Substitutions in a nanobody against a DUF5615 domain-containing protein

Target, a DUF5615 domain-containing protein from Sphingomonadaceae: MKFFADHCVPESACKLLEGRGHTVIRLRDVLPTDTPDPIVAKAAQDSDAILLTHDGDFKAVAPRIPIGQRNRFRKLSKVHLAVEHVKSESRLGEAITLVEFEWVSAQKRRDRRVHVVVQPSVIKTHR

Starting nanobody, numbered sequentially rather than by an antibody scheme: EVQLVESGGGLVQAGGSLRLSCVASGIDSDSFFAAWYRQPPGNERDWVATIIDDYTAYADSVKGRFTVSRDNAKNTLYLQMNSLEPEDTATYYCWDFNYLIWGQGTLVTVSS

All structures and effects here are computed predictions, with no binding measured.

Does the binder become less sticky with F to Y at position 32 and F to M at position 97? Prediction: No, about equally sticky. Binder position 32 has no steady contact either way. In CDR3, M97 keeps the backbone hydrogen bond to target K2 and still touches I25, trading V30 for F4, so a flexible hydrophobic chain seems acceptable. The starting design remains the parent, which changes only when a mutant outperforms it.

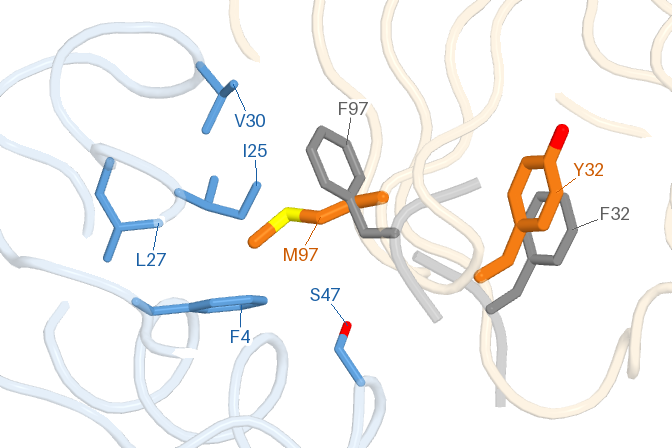
Substitutions at 32 and 97 near target F4, I25 and V30, with old side chains gray, new ones orange and target residues blue. Dashes in these pictures mark polar contacts in a single prediction; the discussion ignores those that don't recur across predictions.

Do F to T at position 97 and L to W at position 100 give the target a stronger partner? Prediction: No, a far weaker one, with no reliable placement. Small, polar threonine may cover target I25 and V30 poorly, or tryptophan may crowd K2 and T23.

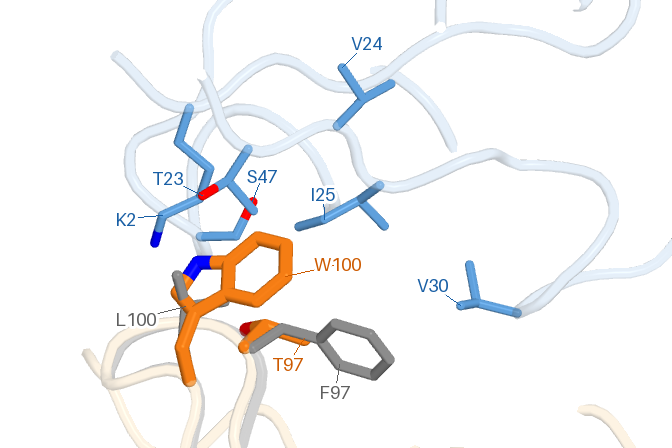
Substitutions at 97 and 100 on the parent's pose, near target K2, T23, I25 and V30.

What would you expect S to Q at position 29 and Y to H at position 55 to do to binding? Prediction: Probably weaken it greatly, leaving the pose uncertain. Binder S29 has no steady contact, whereas Y55 in CDR2 rests on target L31, T35, P36 and I39. Smaller, more polar histidine may suit that largely hydrophobic patch less.

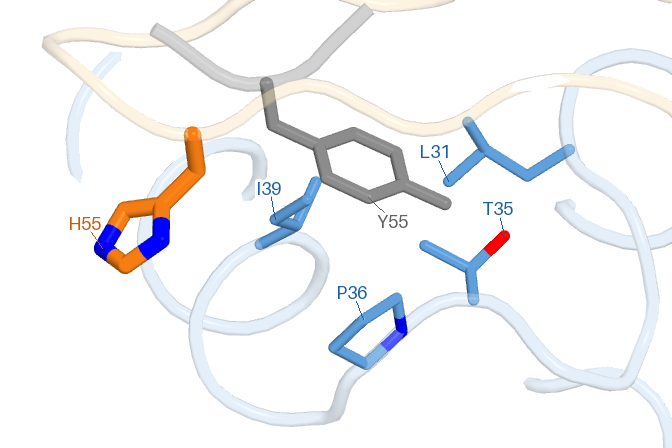
H replacing Y55 beside target L31, T35, P36 and I39.

Is the mutant with I to V at position 52 and Y to V at position 55 less sticky? Prediction: Yes, much less, and it has no dependable pose. Both CDR2 side chains shrink, perhaps uncovering target L31, which both touch in the parent.

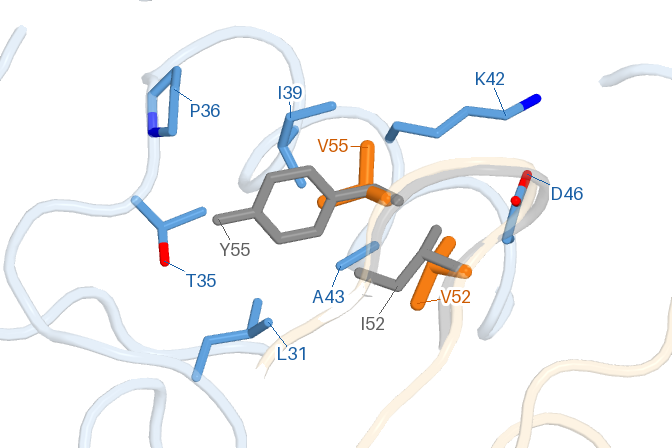
Substitutions at 52 and 55 on the parent's pose, near target L31, P36, I39 and A43.

Do S to A at position 31 and F to L at position 32 make a stronger partner? Prediction: No, a roughly equivalent one. Binder position 31 lets go of target D46, and L32, like F32, has no steady contact. Small gains and losses elsewhere appear to cancel.

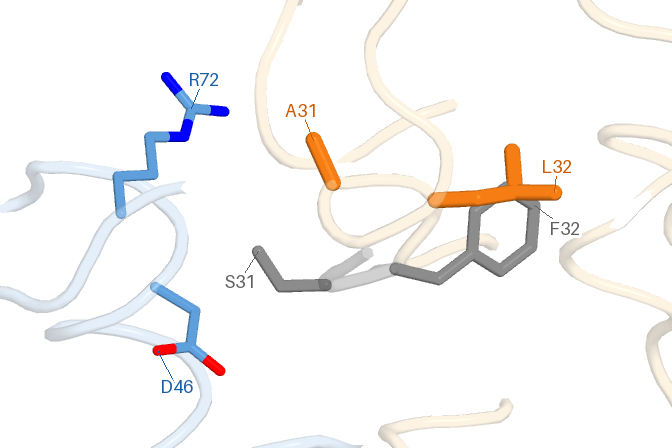
Substitutions at 31 and 32 near target D46 and R72.

How would F to W at position 33 and N to Y at position 98 affect binding? Prediction: Probably weaken it. The pose shifts, and binder W33 touches only D46 instead of target F4, A43 and S47. Y98 keeps its backbone bond to target K2 and reaches D46, S47, D48 and R70, but binder F97 loses its own bond to K2. The added bulk may displace the binder.

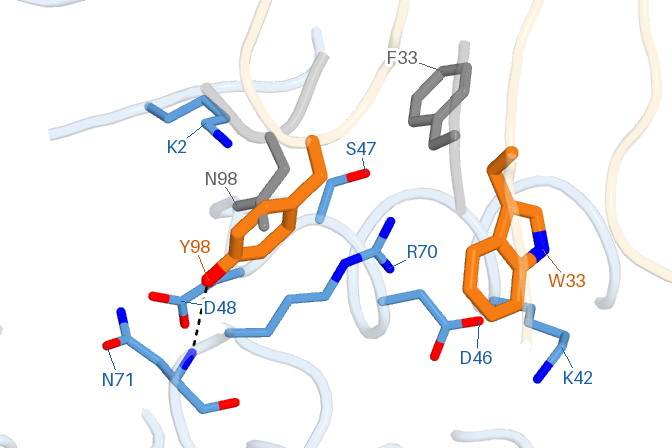
Substitutions at 33 and 98 near target K2, D46, S47, D48 and R70.

Does stickiness fall with D to E at position 28, Y to E at position 55 and F to D at position 97? Prediction: Yes, sharply, with no convincing pose. Binder D28 has no steady contact, but the other substitutions replace aromatic rings with charges, probably a poor match for target P36, I39, I25 and V30.

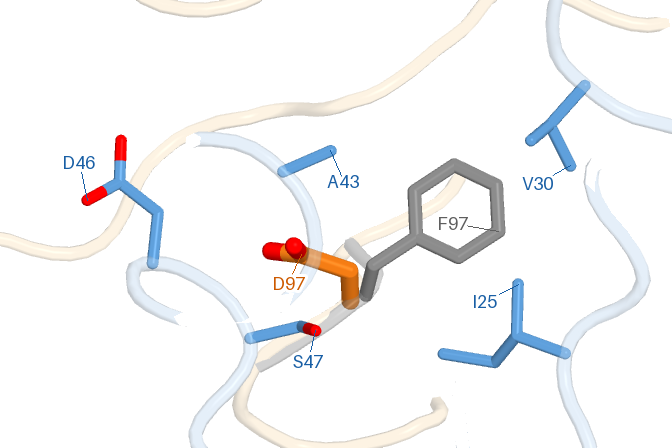
D replacing F97 on the parent's pose, near target I25 and V30.

Does the target gain a stronger partner from F to W at position 32, T to F at position 50 and F to E at position 97? Prediction: No, a much weaker one, uncertainly placed. Phenylalanine cannot reproduce binder T50's hydrogen bond to the target V30 backbone, and glutamate brings charge to a hydrophobic patch. Either could matter.

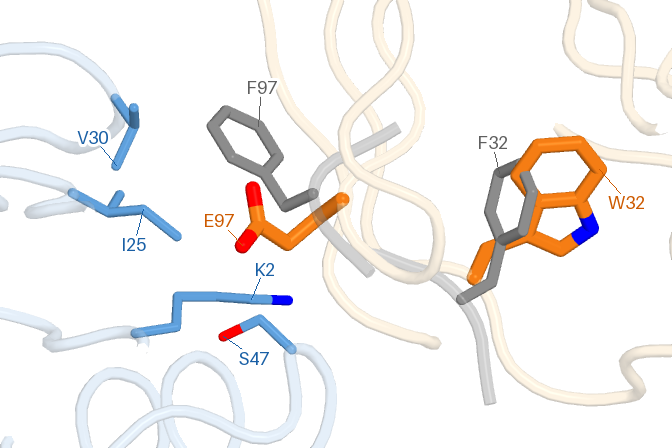
Substitutions at 32 and 97 on the parent's pose, near target K2, I25 and V30.

What might S to G at position 29, F to K at position 33 and D to M at position 53 do to binding? Prediction: Probably weaken it severely; no trustworthy pose emerges. The binder gives up both the ring against target F4 and A43 and the acid that pairs with K42. Glycine may also loosen CDR1.

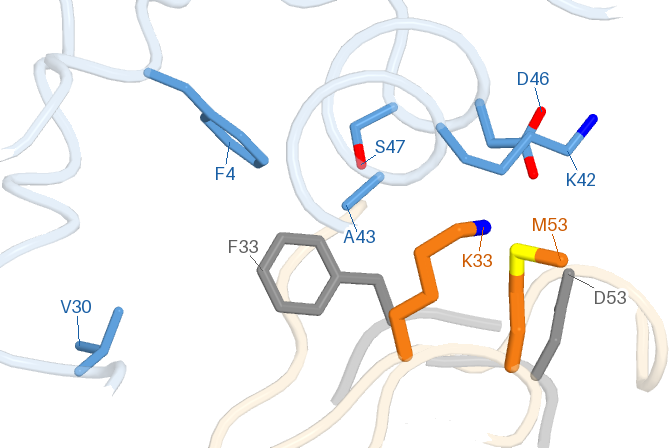
Substitutions at 33 and 53 near target F4, K42, A43 and D46.

Do F to L at position 32 and N to K at position 98 make the binder less sticky? Prediction: No, stickier. Binder K98 keeps the backbone bond to target K2, touches S47 and adds a salt bridge with D48. That charge pairing is the likely benefit, since L32 has no steady contact, though neither substitution is tested alone. This mutant becomes the parent.

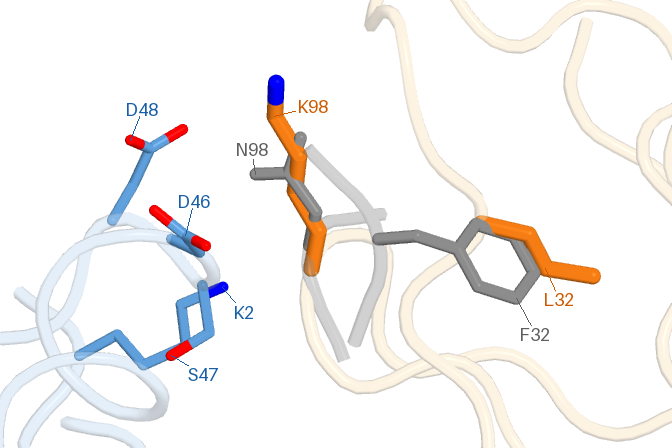
Substitutions at 32 and 98 near target K2, S47 and D48.

Do Y to R at position 55 and F to I at position 97 yield a stronger partner? Prediction: No, a far weaker one, without a reliable pose. Charged arginine probably suits target P36 and I39 poorly, and branched isoleucine may fit V30 less well than the ring.

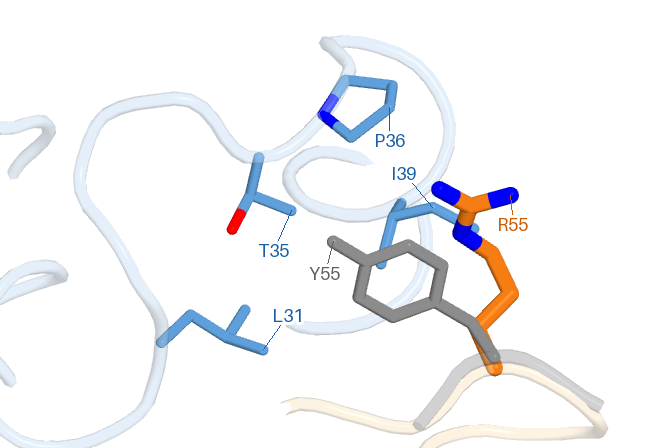
R replacing Y55 on the parent's pose, near target T35, P36 and I39.

What would you expect of binding with A to M at position 34 and I to V at position 52? Prediction: Probably stronger. Binder position 34 has no steady contact before or after. V52 keeps target I39 and A43 while releasing L31 and K42, and binder F33 now nestles against target F4, L27 and A43, perhaps helped by the extra room. Valine's success here suggests position 55 was the trouble in the earlier double-valine mutant. Both substitutions join the parent.

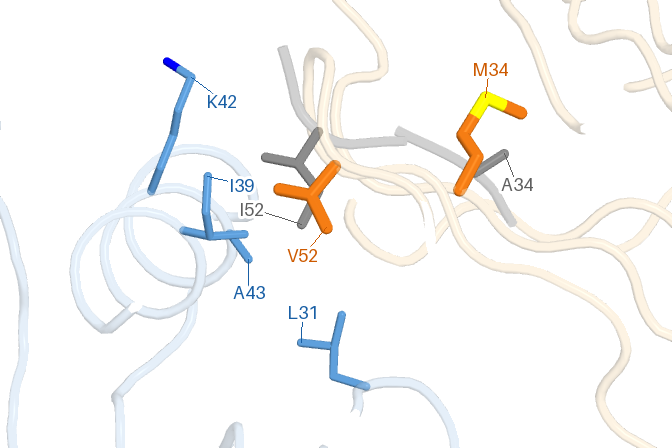
Substitutions at 34 and 52 near target L31, I39, K42 and A43.

Is the binder less sticky with T to Q at position 50, F to M at position 97 and L to T at position 100? Prediction: Yes, far less, and its placement is uncertain. Binder M97 was tolerated earlier, so suspicion falls on glutamine being too long to bond with target V30, or threonine too short to cover K2 and T23.

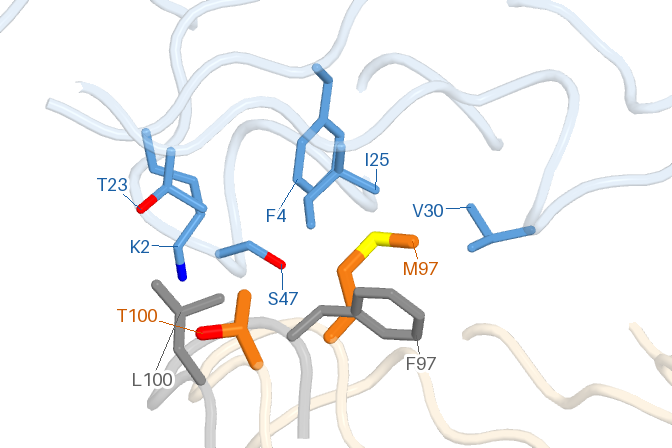
Substitutions at 97 and 100 near target K2, T23, I25 and V30.

Do Y to L at position 55 and L to E at position 100 offer a stronger partner? Prediction: No, a much weaker one. Binder L55 only grazes its patch and lacks the hydrogen bond that Y55 now makes to target T35. Salt bridges form from binder E100 and D53 to target K2 and K42, but K98 loses its bridge to D48. The new pairs apparently cannot offset the losses.

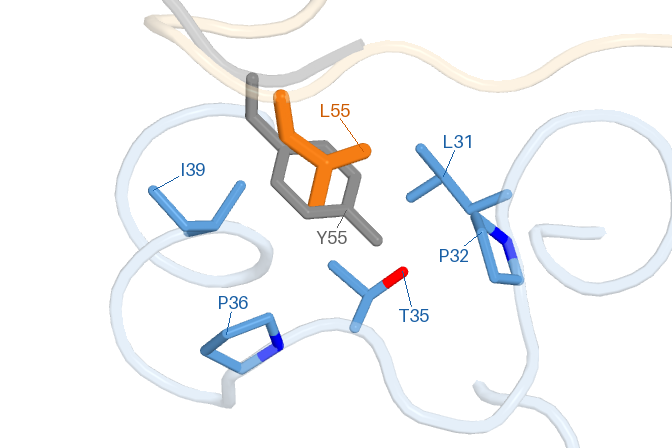
L replacing Y55 near target L31, P32, T35, P36 and I39.

How would binding respond to F to Y at position 33, T to I at position 50 and A to L at position 57? Prediction: It would probably weaken greatly, with no dependable pose. The binder gains a hydroxyl facing hydrophobic target F4 and L27, loses the one bonding to V30, and adds bulk against P32. The effects cannot be separated.

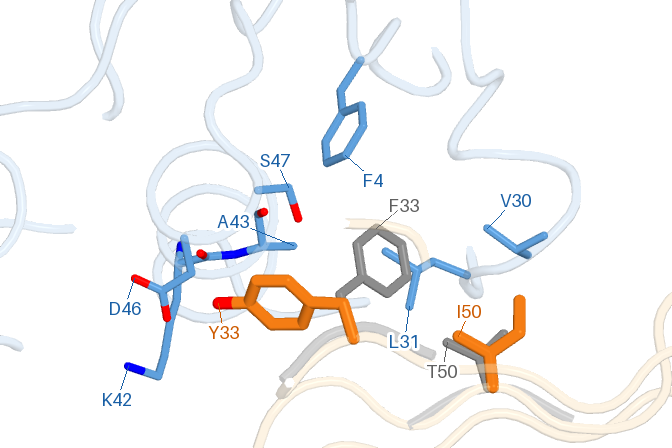
Substitutions at 33 and 50 on the parent's pose, near target F4, V30, L31 and A43.

Do L to V at position 32 and F to W at position 33 reduce stickiness? Prediction: Yes, greatly. Binder position 32, now touching target D46, adds K42, while W33 keeps F4, L27 and A43 and adds V30 and L31. The contacts do not explain the decline, though tryptophan may be too large here.

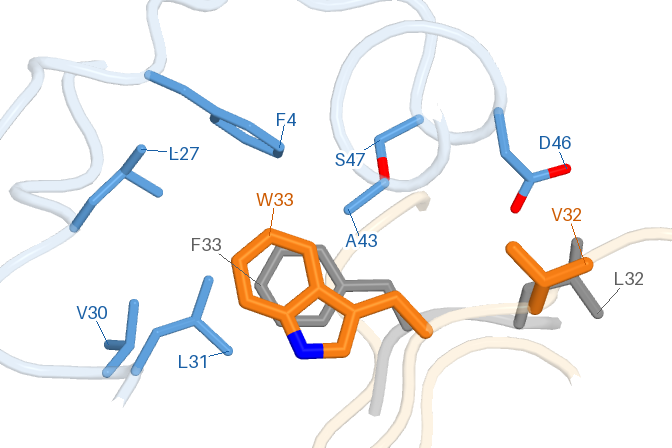
Substitutions at 32 and 33 near target F4, L27, V30, L31 and D46.

Do D to T at position 28, D to I at position 30 and D to T at position 54 produce a stronger partner? Prediction: Yes, a stronger one. None of these binder positions steadily touches the target, but neighbouring L32 gains contact with target K42, and binder D53 forms a salt bridge with it again. Shedding negative charge may ease repulsion from target acids such as D46, or reshape the loops. All three substitutions join the parent.

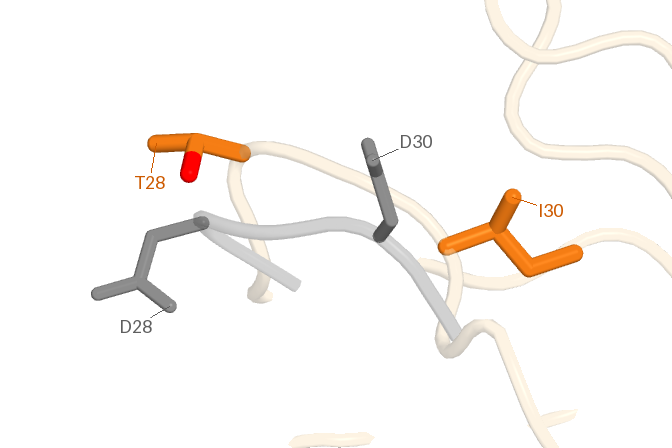
Substitutions at 28 and 30, with no target residue near enough to draw.

What would F to N at position 33 and D to Y at position 53 do to binding? Prediction: Probably weaken it greatly. Binder N33 hydrogen-bonds to target S47 and the A43 backbone but abandons F4, L27 and V30. Y53 touches target K42 without a salt bridge, and binder Y55 loses its bond to T35. The new polar contacts seem poor compensation.

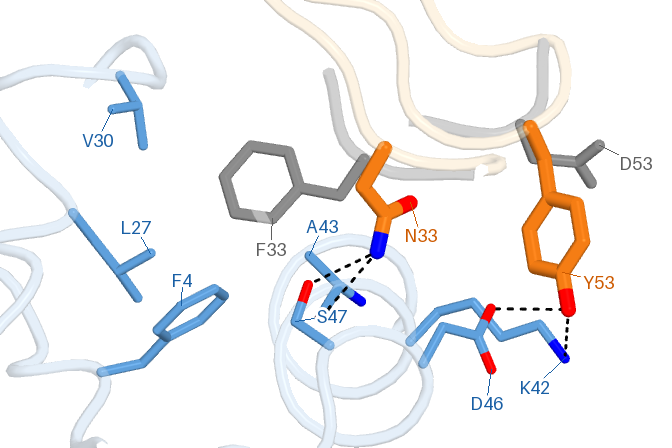
Substitutions at 33 and 53 near target F4, L27, K42, A43 and S47.

The best design carries T28, I30, L32, M34, V52, T54 and K98, and is predicted to bind far better than the start, with a confidently modelled interface: EVQLVESGGGLVQAGGSLRLSCVASGITSISLFMAWYRQPPGNERDWVATIVDTYTAYADSVKGRFTVSRDNAKNTLYLQMNSLEPEDTATYYCWDFKYLIWGQGTLVTVSS

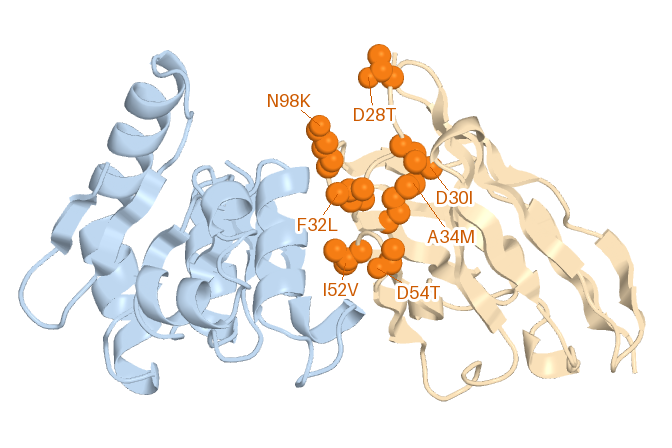
The final complex, with the target pale blue, the binder pale orange and substituted side chains as orange spheres.

The predictions favor a binder with aromatic rings on the target's hydrophobic patches: F33 against F4, L27, V30 and A43, Y55 against T35, P36 and I39, and F97 against I25 and V30, where methionine can also serve. They favor compact binder residues nearby, with T50 bonding to the target V30 backbone, V52 on I39 and A43, and A57 on P32. Binder L100 covers target K2 and T23, while the backbone at 97 and 98 bonds to K2. Favored charges have partners, binder D53 with target K42 and binder K98 with target D48, and spare loop acids seem better removed. The predictions argue against replacing binder F33, T50, Y55 or L100, or putting polar residues at 97, although each of these was changed only alongside other substitutions.